# Tuning a helical minibinder against a Cache domain

The target was a single Cache domain-containing protein from Oxalobacteraceae, and the starting design was a 65-residue minibinder.

Target sequence: MKRLMPWMLAMVLGSVTMLAGAQDYERGTADEAVALVKKAIAYYKQHGRDKVAAEVNLRTPLLREKDLYVFIMPLDEGPVIAHGGNAKLVGKRLYDLRDVDGVGFMQKFRDVANSKDGKGWVDYRWPNSLSGKIEPKSTYVERVGDLYFASGIYKPVR

Starting design: DERRRRRRRVRVLLRRARRRAARSEDDDDRRNSEDAVLIIAALLKRGPPSSLRQAILYFRIFFGA

Folding the sequences together gives this model.
């Protein structure tokens, strides 16, 4: 009678855990964040504000990629329109927030959106729920009309 | 006096934030609440009055009505 080896079961369980951990820990790249924002903008232009906000807020597969999410803000200091990371932020006014280093990241997003190019990157610190730590984050911002769309990446951990 | 009052406000705020995070009913809420607690704790550790004002603002935004 052949017995199942304990190390085989532990290896299978470890592999499943590692695979699940790898998927949960998979970090989006800068190019992927830009692509996701442009995808959301294209969807907005075709379907309107209410539909793109619903896709973002409901975290549908259309506007998700790895650990990336999109958020949508008005150009004024108005409330959040859509937030793929935390839909409970919708309707909240975030512009007075500063990160743990005192960086006014919300104001910087608006500055980029109002710049000549209407697009660019903002660096700040933010919690990464996958690691449980406050990590350097870089967020791509792009203006469309009276809105801006954004998605951020966590820089590689060494 | 002022320092003692500040320490009490810090303890109360952090306890409230942790209690709100513990009452989260789904995984997304819990993760986001835990992220907010992480920010609040980090701000309160810094000590300046501006950091306390920021921690209160994060609490009101992430846990307030």
């Amino acid at each position: 009678m052949k017995r199942l080896m304990p190390w085989m079961l532990a290896m299978v369980l470890g592999s499943v855990t590692m695979l699940a951990g790898a998927q949960d820990y998979e970090r989006g790249t800068a190019d992927e964040a830009v692509a996701l924002v442009k995808k959301a903008i294209a969807y907005y232009k075709q379907h309107g504000r209410d539909k793109v906000a619903a896709e973002v807020n409901l975290r549908t597969p259309l506007l998700r990629e790895k650990d990336l999410y999109v958020f949508i803000m008005p150009l004024d200091e108005g409330p959040v329109i859509a937030h793929g990371g935390n839909a409970k932020l919708v309707g909240k006014r975030l512009y007075d927030l500063r990160d743990v280093d005192g960086v006014g990241f919300m104001q910087k997003f608006r500055d980029v959106a109002n710049s000549k190019d209407g697009k660019g990157w903002v660096d700040y610190r933010w919690p990464n729920s996958l690691s449980g730590k406050i990590e350097p984050k870089s967020t791509y911002v792009e203006r469309v009309g009276d809105l801006y769309f954004a998605s951020g990446i966590y820089k590689p951990v060494r | 006096d002022e320092r003692r009052r500040r320490r009490r406000r810090v303890r109360v705020l952090l306890r409230r934030a942790r209690r709100r995070a513990a009452r989260s009913e789904d995984d997304d809420d819990r993760r986001n609440s835990e992220d907010a607690v992480l920010i609040i704790a980090a701000l309160l550790k810094r000590g300046p009055p501006s950091s306390l004002r920021q921690a209160i603002l994060y609490f009101r935004i992430f846990f307030g009505a």

The binder met the target with its second and third helices. Helix 2 ran from the target's Arg59 and Lys88, which formed salt bridges with binder Asp28 and Asp29, past target Pro127 to the loop carrying Val100. Helix 3 laid Leu57, Tyr58, Ile61 and Phe62 against a largely hydrophobic patch that included the target's Leu89, Leu94, Leu97 and Trp126.

Nothing here was measured in a lab: every structure was computed, and every effect was judged from how the modelled interface scored. Each variant was built on and compared with the template, meaning the best design so far. Mutations always refer to the binder.

## 1. L38V + R46N

Binder Leu38 rested against target Gly132 and Lys133. Binder Arg46 touched target Val100, hydrogen-bonded to its backbone and formed a salt bridge with Asp101.

Predicted affinity hardly moved, and the template stayed. Val38 shifted to target Pro127 and Ile134, while Asn46 made no lasting contact. The arginine's interactions looked dispensable here, perhaps because exposed polar contacts compete with water.

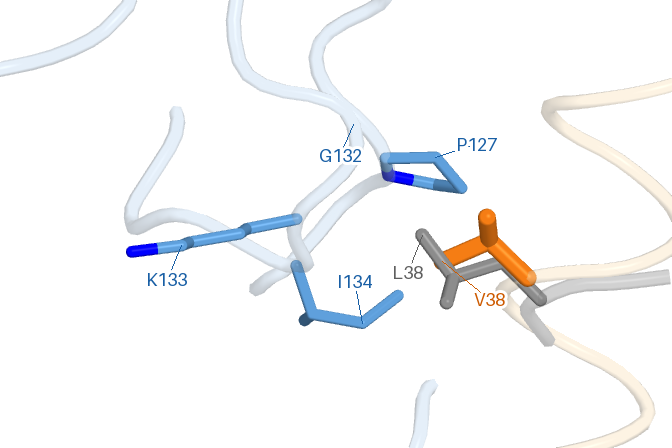
L38V beside target Pro127, Gly132, Lys133 and Ile134, with the old side chain gray, the new one orange and the target blue. Throughout, dashed lines are the polar contacts of just the one model drawn; the text follows the consensus of the predictions, so the two can differ.

## 2. R31E + L38G

Binder Arg31 touched target Ser129 and sat near the like-charged Arg59. Its charge was reversed, and Leu38 lost its side chain.

The pair left predicted affinity about level and was not kept. Glu31 only grazed target Ser129, and Gly38 only grazed Ile134. Apparently the interface did not depend on bulk at position 38.

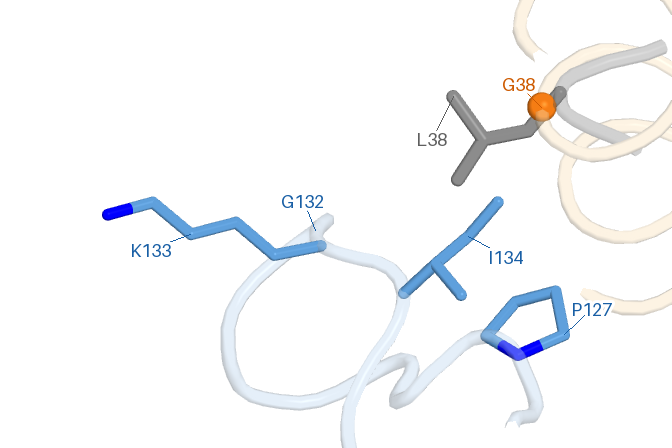
L38G with target Pro127, Gly132, Lys133 and Ile134.

## 3. N32Y + Q54R

Binder Asn32 touched target Asn86 and hydrogen-bonded to the Gly85 backbone. Binder Gln54 lay against target Leu97 and Arg98, bonding to the backbones of Asp96 and Arg98.

No real change in predicted affinity followed, so the template stood. Tyr32 spread over target Asn86, Lys88 and Leu89, and Arg54 bonded to the Asp99 backbone instead. New contacts may simply have offset those lost.

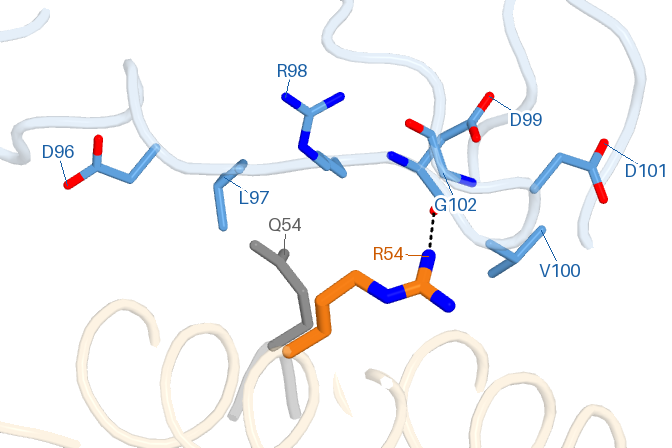
Q54R along the target loop from Asp96 to Gly102.

## 4. L38W + L57I

Binder Leu38, beside target Gly132 and Lys133, became a large aromatic. Binder Leu57, which touched target Asp96 and Leu97, became its beta-branched isomer.

Predicted affinity held steady, and neither mutation was retained. Trp38 lay on target Pro127 and Gly132, while Ile57 kept only Asp96. With glycine and tryptophan both tolerated, position 38 seemed to face open surface rather than a pocket.

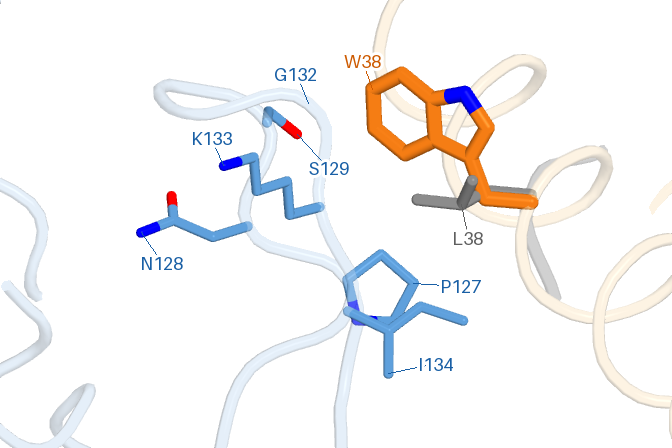
L38W near target Pro127 to Ser129 and Gly132 to Ile134.

## 5. R31P + L38I

Proline replaced binder Arg31, the neighbor of target Arg59 and Ser129. Isoleucine replaced Leu38 next to target Gly132 and Lys133.

Predicted affinity decreased, and the variant was dropped. Pro31 scarcely reached target Ser129, Ile38 touched Pro127, Gly132 and Ile134, and binder Tyr58 no longer rested against target Arg98. Proline lacks the backbone NH that a helix relies on, making it a plausible culprit, though it was not tested alone.

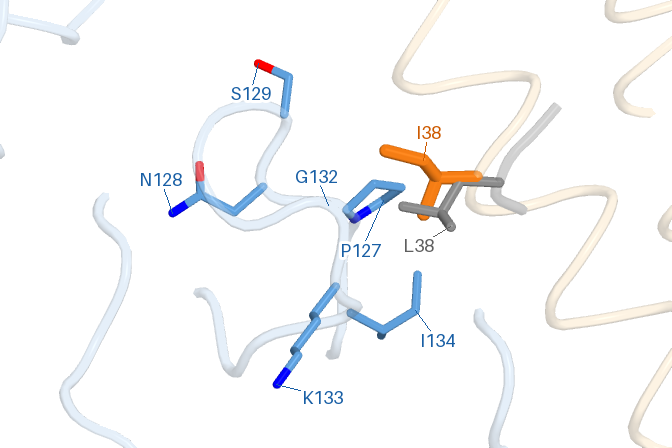
L38I near target Pro127 to Ser129 and Gly132 to Ile134.

## 6. D35S + I39Q

Binder Asp35 touched target Pro127 and Ser129. One turn along, Ile39 covered target Trp126 and Pro127.

This variant matched the template in predicted affinity and did not replace it. Both new residues contacted only target Pro127, which binder Leu38 now reached too. Glutamine's methylene groups may have supplied enough nonpolar surface to stand in for isoleucine.

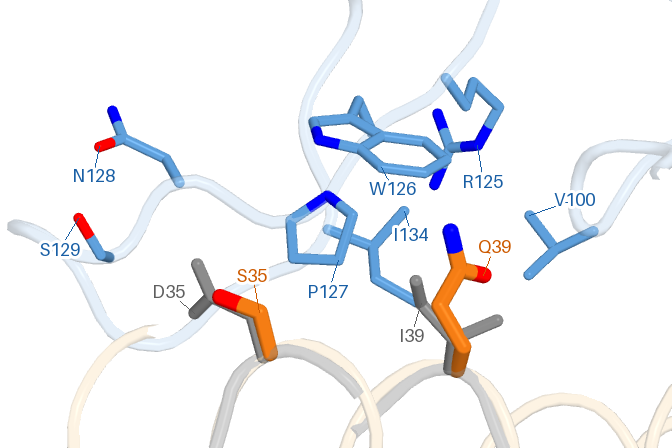
I39Q and D35S with target Val100, Arg125 to Ser129, and Ile134.

## 7. D28E + D35E

Two binder aspartates each grew by a methylene: Asp28, salt-bridged to target Arg59, and Asp35, beside target Pro127 and Ser129.

The effect on predicted affinity was negligible, and both aspartates stayed. Glu28 touched target Arg59 without the salt bridge, and Glu35 kept only Pro127. Precise geometry seemed to matter little at either position.

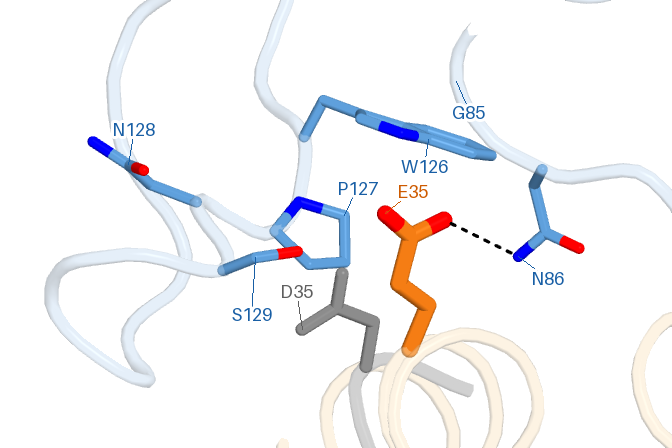
D35E with target Gly85, Asn86 and Trp126 to Ser129.

## 8. D29W + R31K

Binder Asp29 formed a salt bridge with target Lys88, while Arg31 sat between target Arg59 and Ser129.

Predicted affinity was again essentially unchanged, as was the template. Trp29 leaned on target Lys88 and Lys31 touched Ser129. Binder Asn32 traded its bond to target Gly85 for one to Asn86. An aromatic ring against lysine's long chain may have compensated for the lost charge pair.

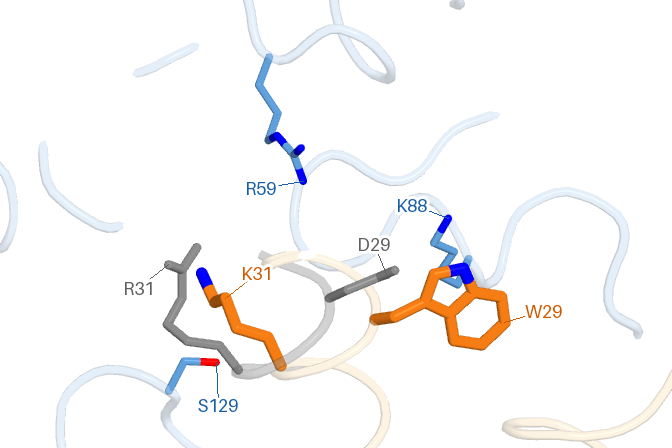
R31K and D29W with target Arg59, Lys88 and Ser129.

## 9. N32T + L57V

Small, beta-branched residues replaced binder Asn32, which met target Gly85 and Asn86, and Leu57, which met target Asp96 and Leu97.

The result was a tie in predicted affinity, and the template remained. Thr32 touched target Asn86 without the Gly85 hydrogen bond, and Val57 only brushed its old partners. Neither lost interaction appeared essential.

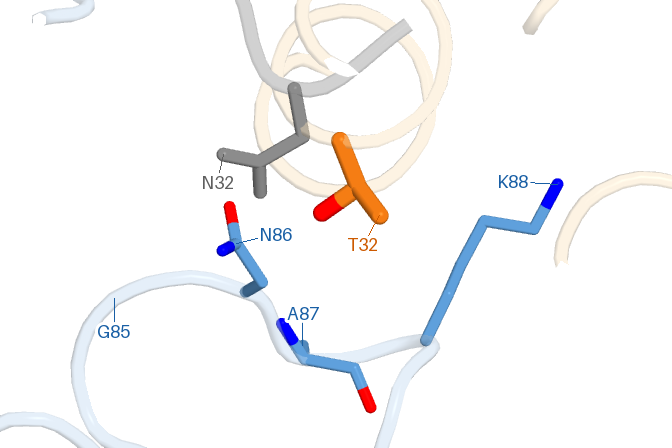
N32T beside target Gly85, Asn86, Ala87 and Lys88.

## 10. R31Y + F62H

Binder Arg31, near target Arg59 and Ser129, became tyrosine. Binder Phe62, nestled against target Leu89 and Trp126, became histidine.

Predicted affinity decreased sharply, and the variant was discarded. The binder could not be placed reliably, leaving no new contacts to interpret. Since position 31 had accepted glutamate and lysine, suspicion fell on putting a polar ring into a hydrophobic site.

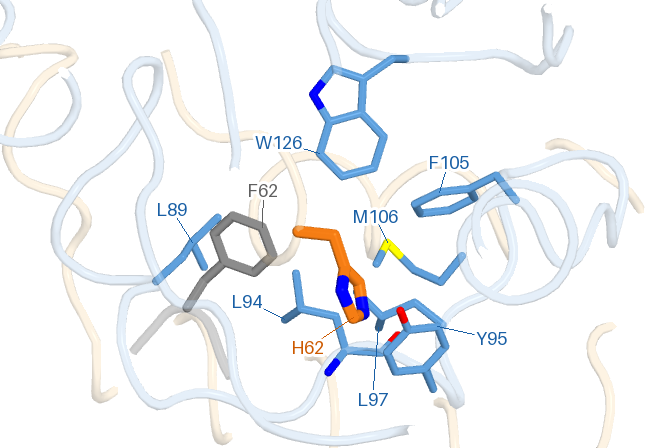
F62H, with the variant laid onto the earlier design's pose, among target residues including Leu89, Leu94, Leu97, Phe105 and Trp126.

## 11. R18I + Q54N

Binder Arg18, in helix 1, had no consistent contact with the target. Gln54 bonded to the backbones of target Asp96 and Arg98 and touched Leu97 and Arg98.

Predicted affinity increased, and this variant became the template. Ile18 also stayed clear of the target, while Asn54 kept only the contact and backbone bond with Arg98. The contacts did not explain the gain. A shorter amide has less flexibility to lose on binding, but an effect of Ile18 on the binder's fold was also possible.

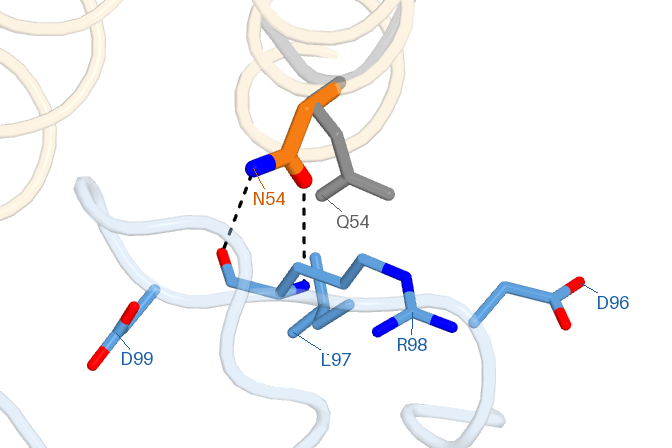
Q54N beside target Asp96, Leu97, Arg98 and Asp99.

## 12. L38I + I39A

In the new template, binder Leu38 touched target Gly132 and Ile134, and Ile39 still covered target Trp126 and Pro127.

A large decrease in predicted affinity ruled this pair out. Ile38 reached target Pro127 and Gly132 through Ile134, but Ala39 left Trp126 and only skimmed Pro127 and Ile134. Alanine was probably too short to cover Pro127 as glutamine had. However, L38I had now appeared in two unfavorable variants and could share the blame.

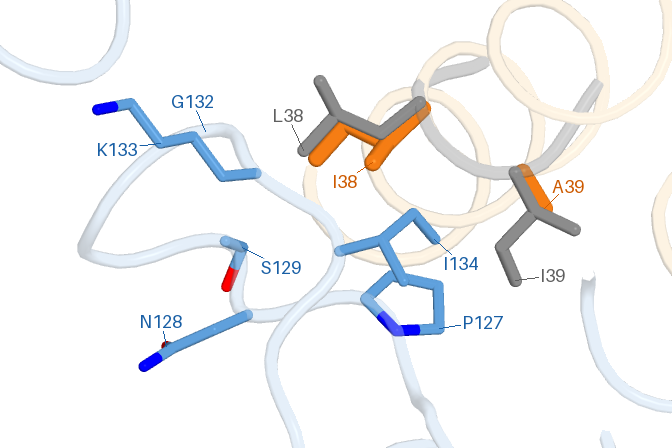
L38I and I39A, with the old binder laid onto the new pose, near target Pro127 to Ser129 and Gly132 to Ile134.

## 13. D29E + I61V

Binder Asp29 paired with target Lys88. Binder Ile61 touched target Lys92, Leu94 and Leu97, and its backbone hydrogen-bonded to Lys92.

Predicted affinity went down, so the template was kept. Glu29 hardly met target Lys88. Val61 preserved the backbone bond but rested only against Leu94, and binder Leu57 lost target Leu97. As D29W had already given up the salt bridge without apparent cost, thinner hydrophobic packing was the likelier cause.

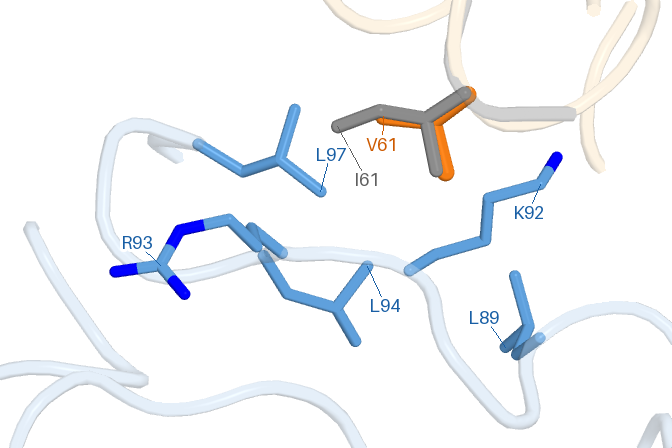
I61V with target Leu89, Lys92, Arg93, Leu94 and Leu97.

## 14. N32D + A42E

Acids replaced binder Asn32, beside target Gly85 and Asn86, and Ala42, which touched target Val100.

Together they increased predicted affinity and gave a new template. Asp32 formed a salt bridge with target Arg59, made backbone-mediated hydrogen bonds with Asn86 and Ala87, and touched Lys88. Glu42 spanned target Val100 and Ile134, and binder Phe62 gained target Asn86 and Lys88. Negative charge plausibly suited the basic patch around position 32, while glutamate's length added reach at 42. Their shares could not be separated.

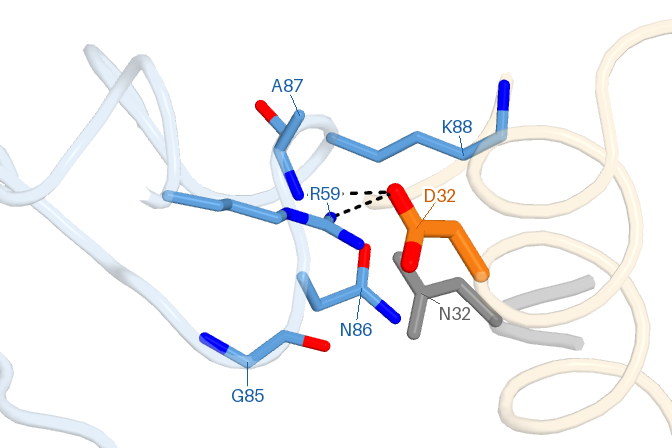
N32D with target Arg59 and Gly85 to Lys88.

## 15. D32N + N54Q

Two adopted mutations were reversed. Binder Asp32 had engaged target Arg59 and Asn86 through Lys88, and Asn54 had held target Arg98.

Predicted affinity stayed roughly the same, and the template kept Asp32 and Asn54. Asn32 lost the salt bridge but bonded to target Asn86, while Gln54 recovered Asp96 and Leu97. This hinted that Ile18 and Glu42, both still present, mattered more to the earlier gains than their partners did.

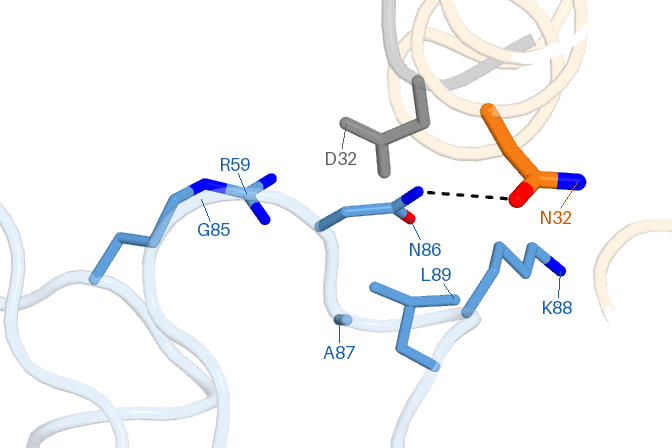
D32N with target Arg59 and Gly85 to Leu89.

## 16. D29Y + E42L

Uncharged residues replaced binder Asp29, the partner of target Lys88, and Glu42, which lay across target Val100 and Ile134.

The decrease in predicted affinity was steep, and the variant was set aside. Tyr29 leaned on target Lys88, Leu42 reached only Val100, and binder Asp32 lost its hydrogen bonds to target Asn86 and Ala87. The earlier tolerance of Trp29 pointed toward losing Glu42 as the cause, although tyrosine could have disturbed the contacts around Asp32.

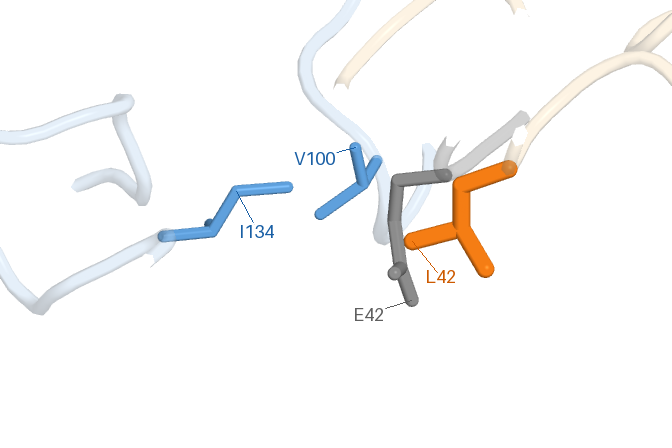
E42L beside target Val100 and Ile134.

## 17. I61A + F62H

Binder Ile61 rested against target Lys92, Leu94 and Leu97. Its neighbor Phe62 now touched target Asn86, Lys88, Leu89 and Trp126.

Predicted affinity decreased heavily, leaving the template in place. Ala61 kept only its backbone bond to target Lys92. His62 bonded to Asn86 and touched Lys88, but left Leu89 and Trp126. A new hydrogen bond apparently could not repay the lost hydrophobic burial, in line with the earlier variants at both positions.

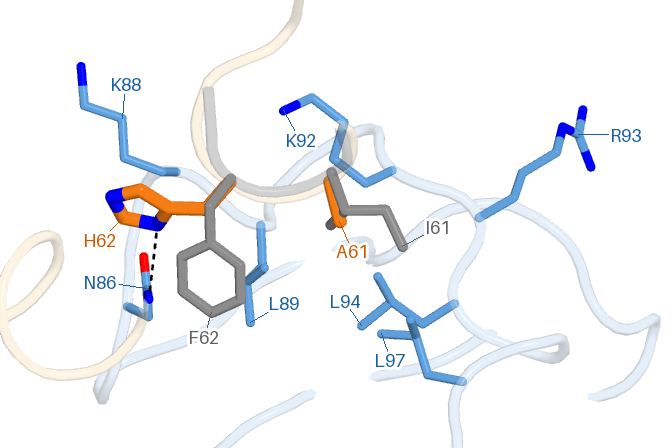
I61A and F62H with target residues including Asn86, Lys88, Leu89, Lys92, Leu94 and Leu97.

## 18. I39F + R46G

Binder Ile39 covered target Trp126 and Pro127. Binder Arg46 engaged target Val100 and Asp101, close to the like-charged Arg125.

Here predicted affinity decreased by a wide margin, and the variant was rejected. Phe39 added target Asp99, Val100 and Ile134 to its contacts, but binder Tyr58 lost its packing against target Arg98 and Trp126. Gly46 made no stable contact. Because Asn46 had shed the same interactions without apparent harm, crowding by phenylalanine or loosening of the helix by glycine seemed better explanations.

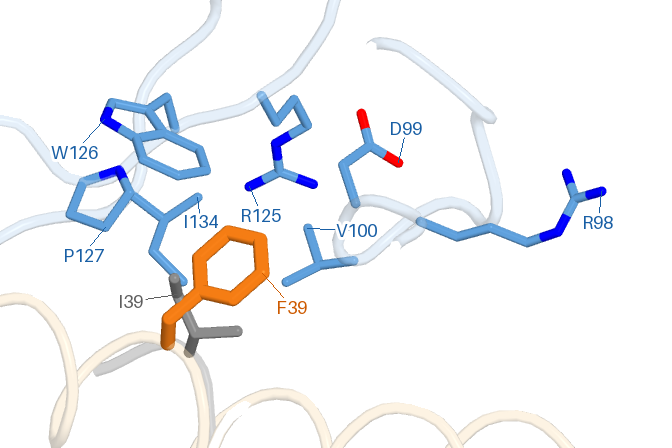
I39F with target Arg98 to Val100, Arg125 to Pro127, and Ile134.

## The resulting design

The best design was variant 14, carrying R18I + N32D + A42E + Q54N. Its modelled interface was confident, and its predicted affinity was far higher than that of the starting design.

Final design: DERRRRRRRVRVLLRRAIRRAARSEDDDDRRDSEDAVLIIAELLKRGPPSSLRNAILYFRIFFGA

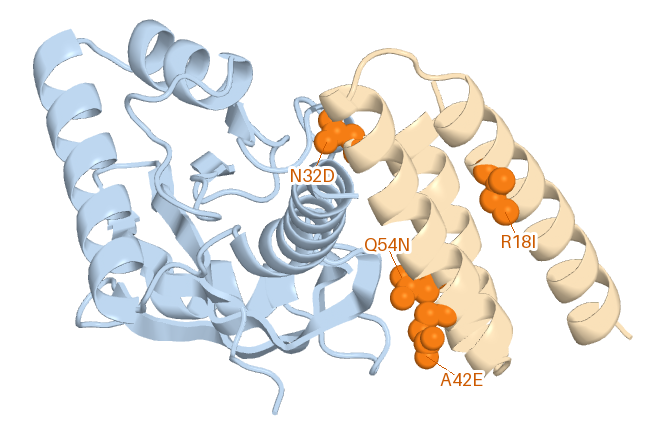
The final complex, target pale blue and binder pale orange, with side chains that differ from the start shown as orange spheres.

## What this target wants

Every mutation was tested with a partner, so these preferences are inferences. Above all, the predictions favored full-sized hydrophobic side chains on binder helix 3: Ile61 against target Leu94 and Leu97, and Phe62 against target Leu89 and Trp126. Binder Tyr58 shared that patch but was never varied.

On helix 2, they favored a medium-sized residue at 39 over target Pro127, and glutamate at 42 reaching target Val100 and Ile134. Binder Asp28, Asp29 and Asp32 complemented target Arg59 and Lys88, though each salt bridge could be lost in some variant without a predicted cost. Either amide served at binder position 54, and Ile18 was worth keeping despite its unexplained role. Binder positions 31, 35, 38 and 57 were fairly forgiving.

The predictions argued against shrinking binder Ile61, placing histidine at 62, using alanine or phenylalanine at 39, or swapping Glu42 for leucine. They also suggested caution with proline at 31, isoleucine at 38 and glycine at 46.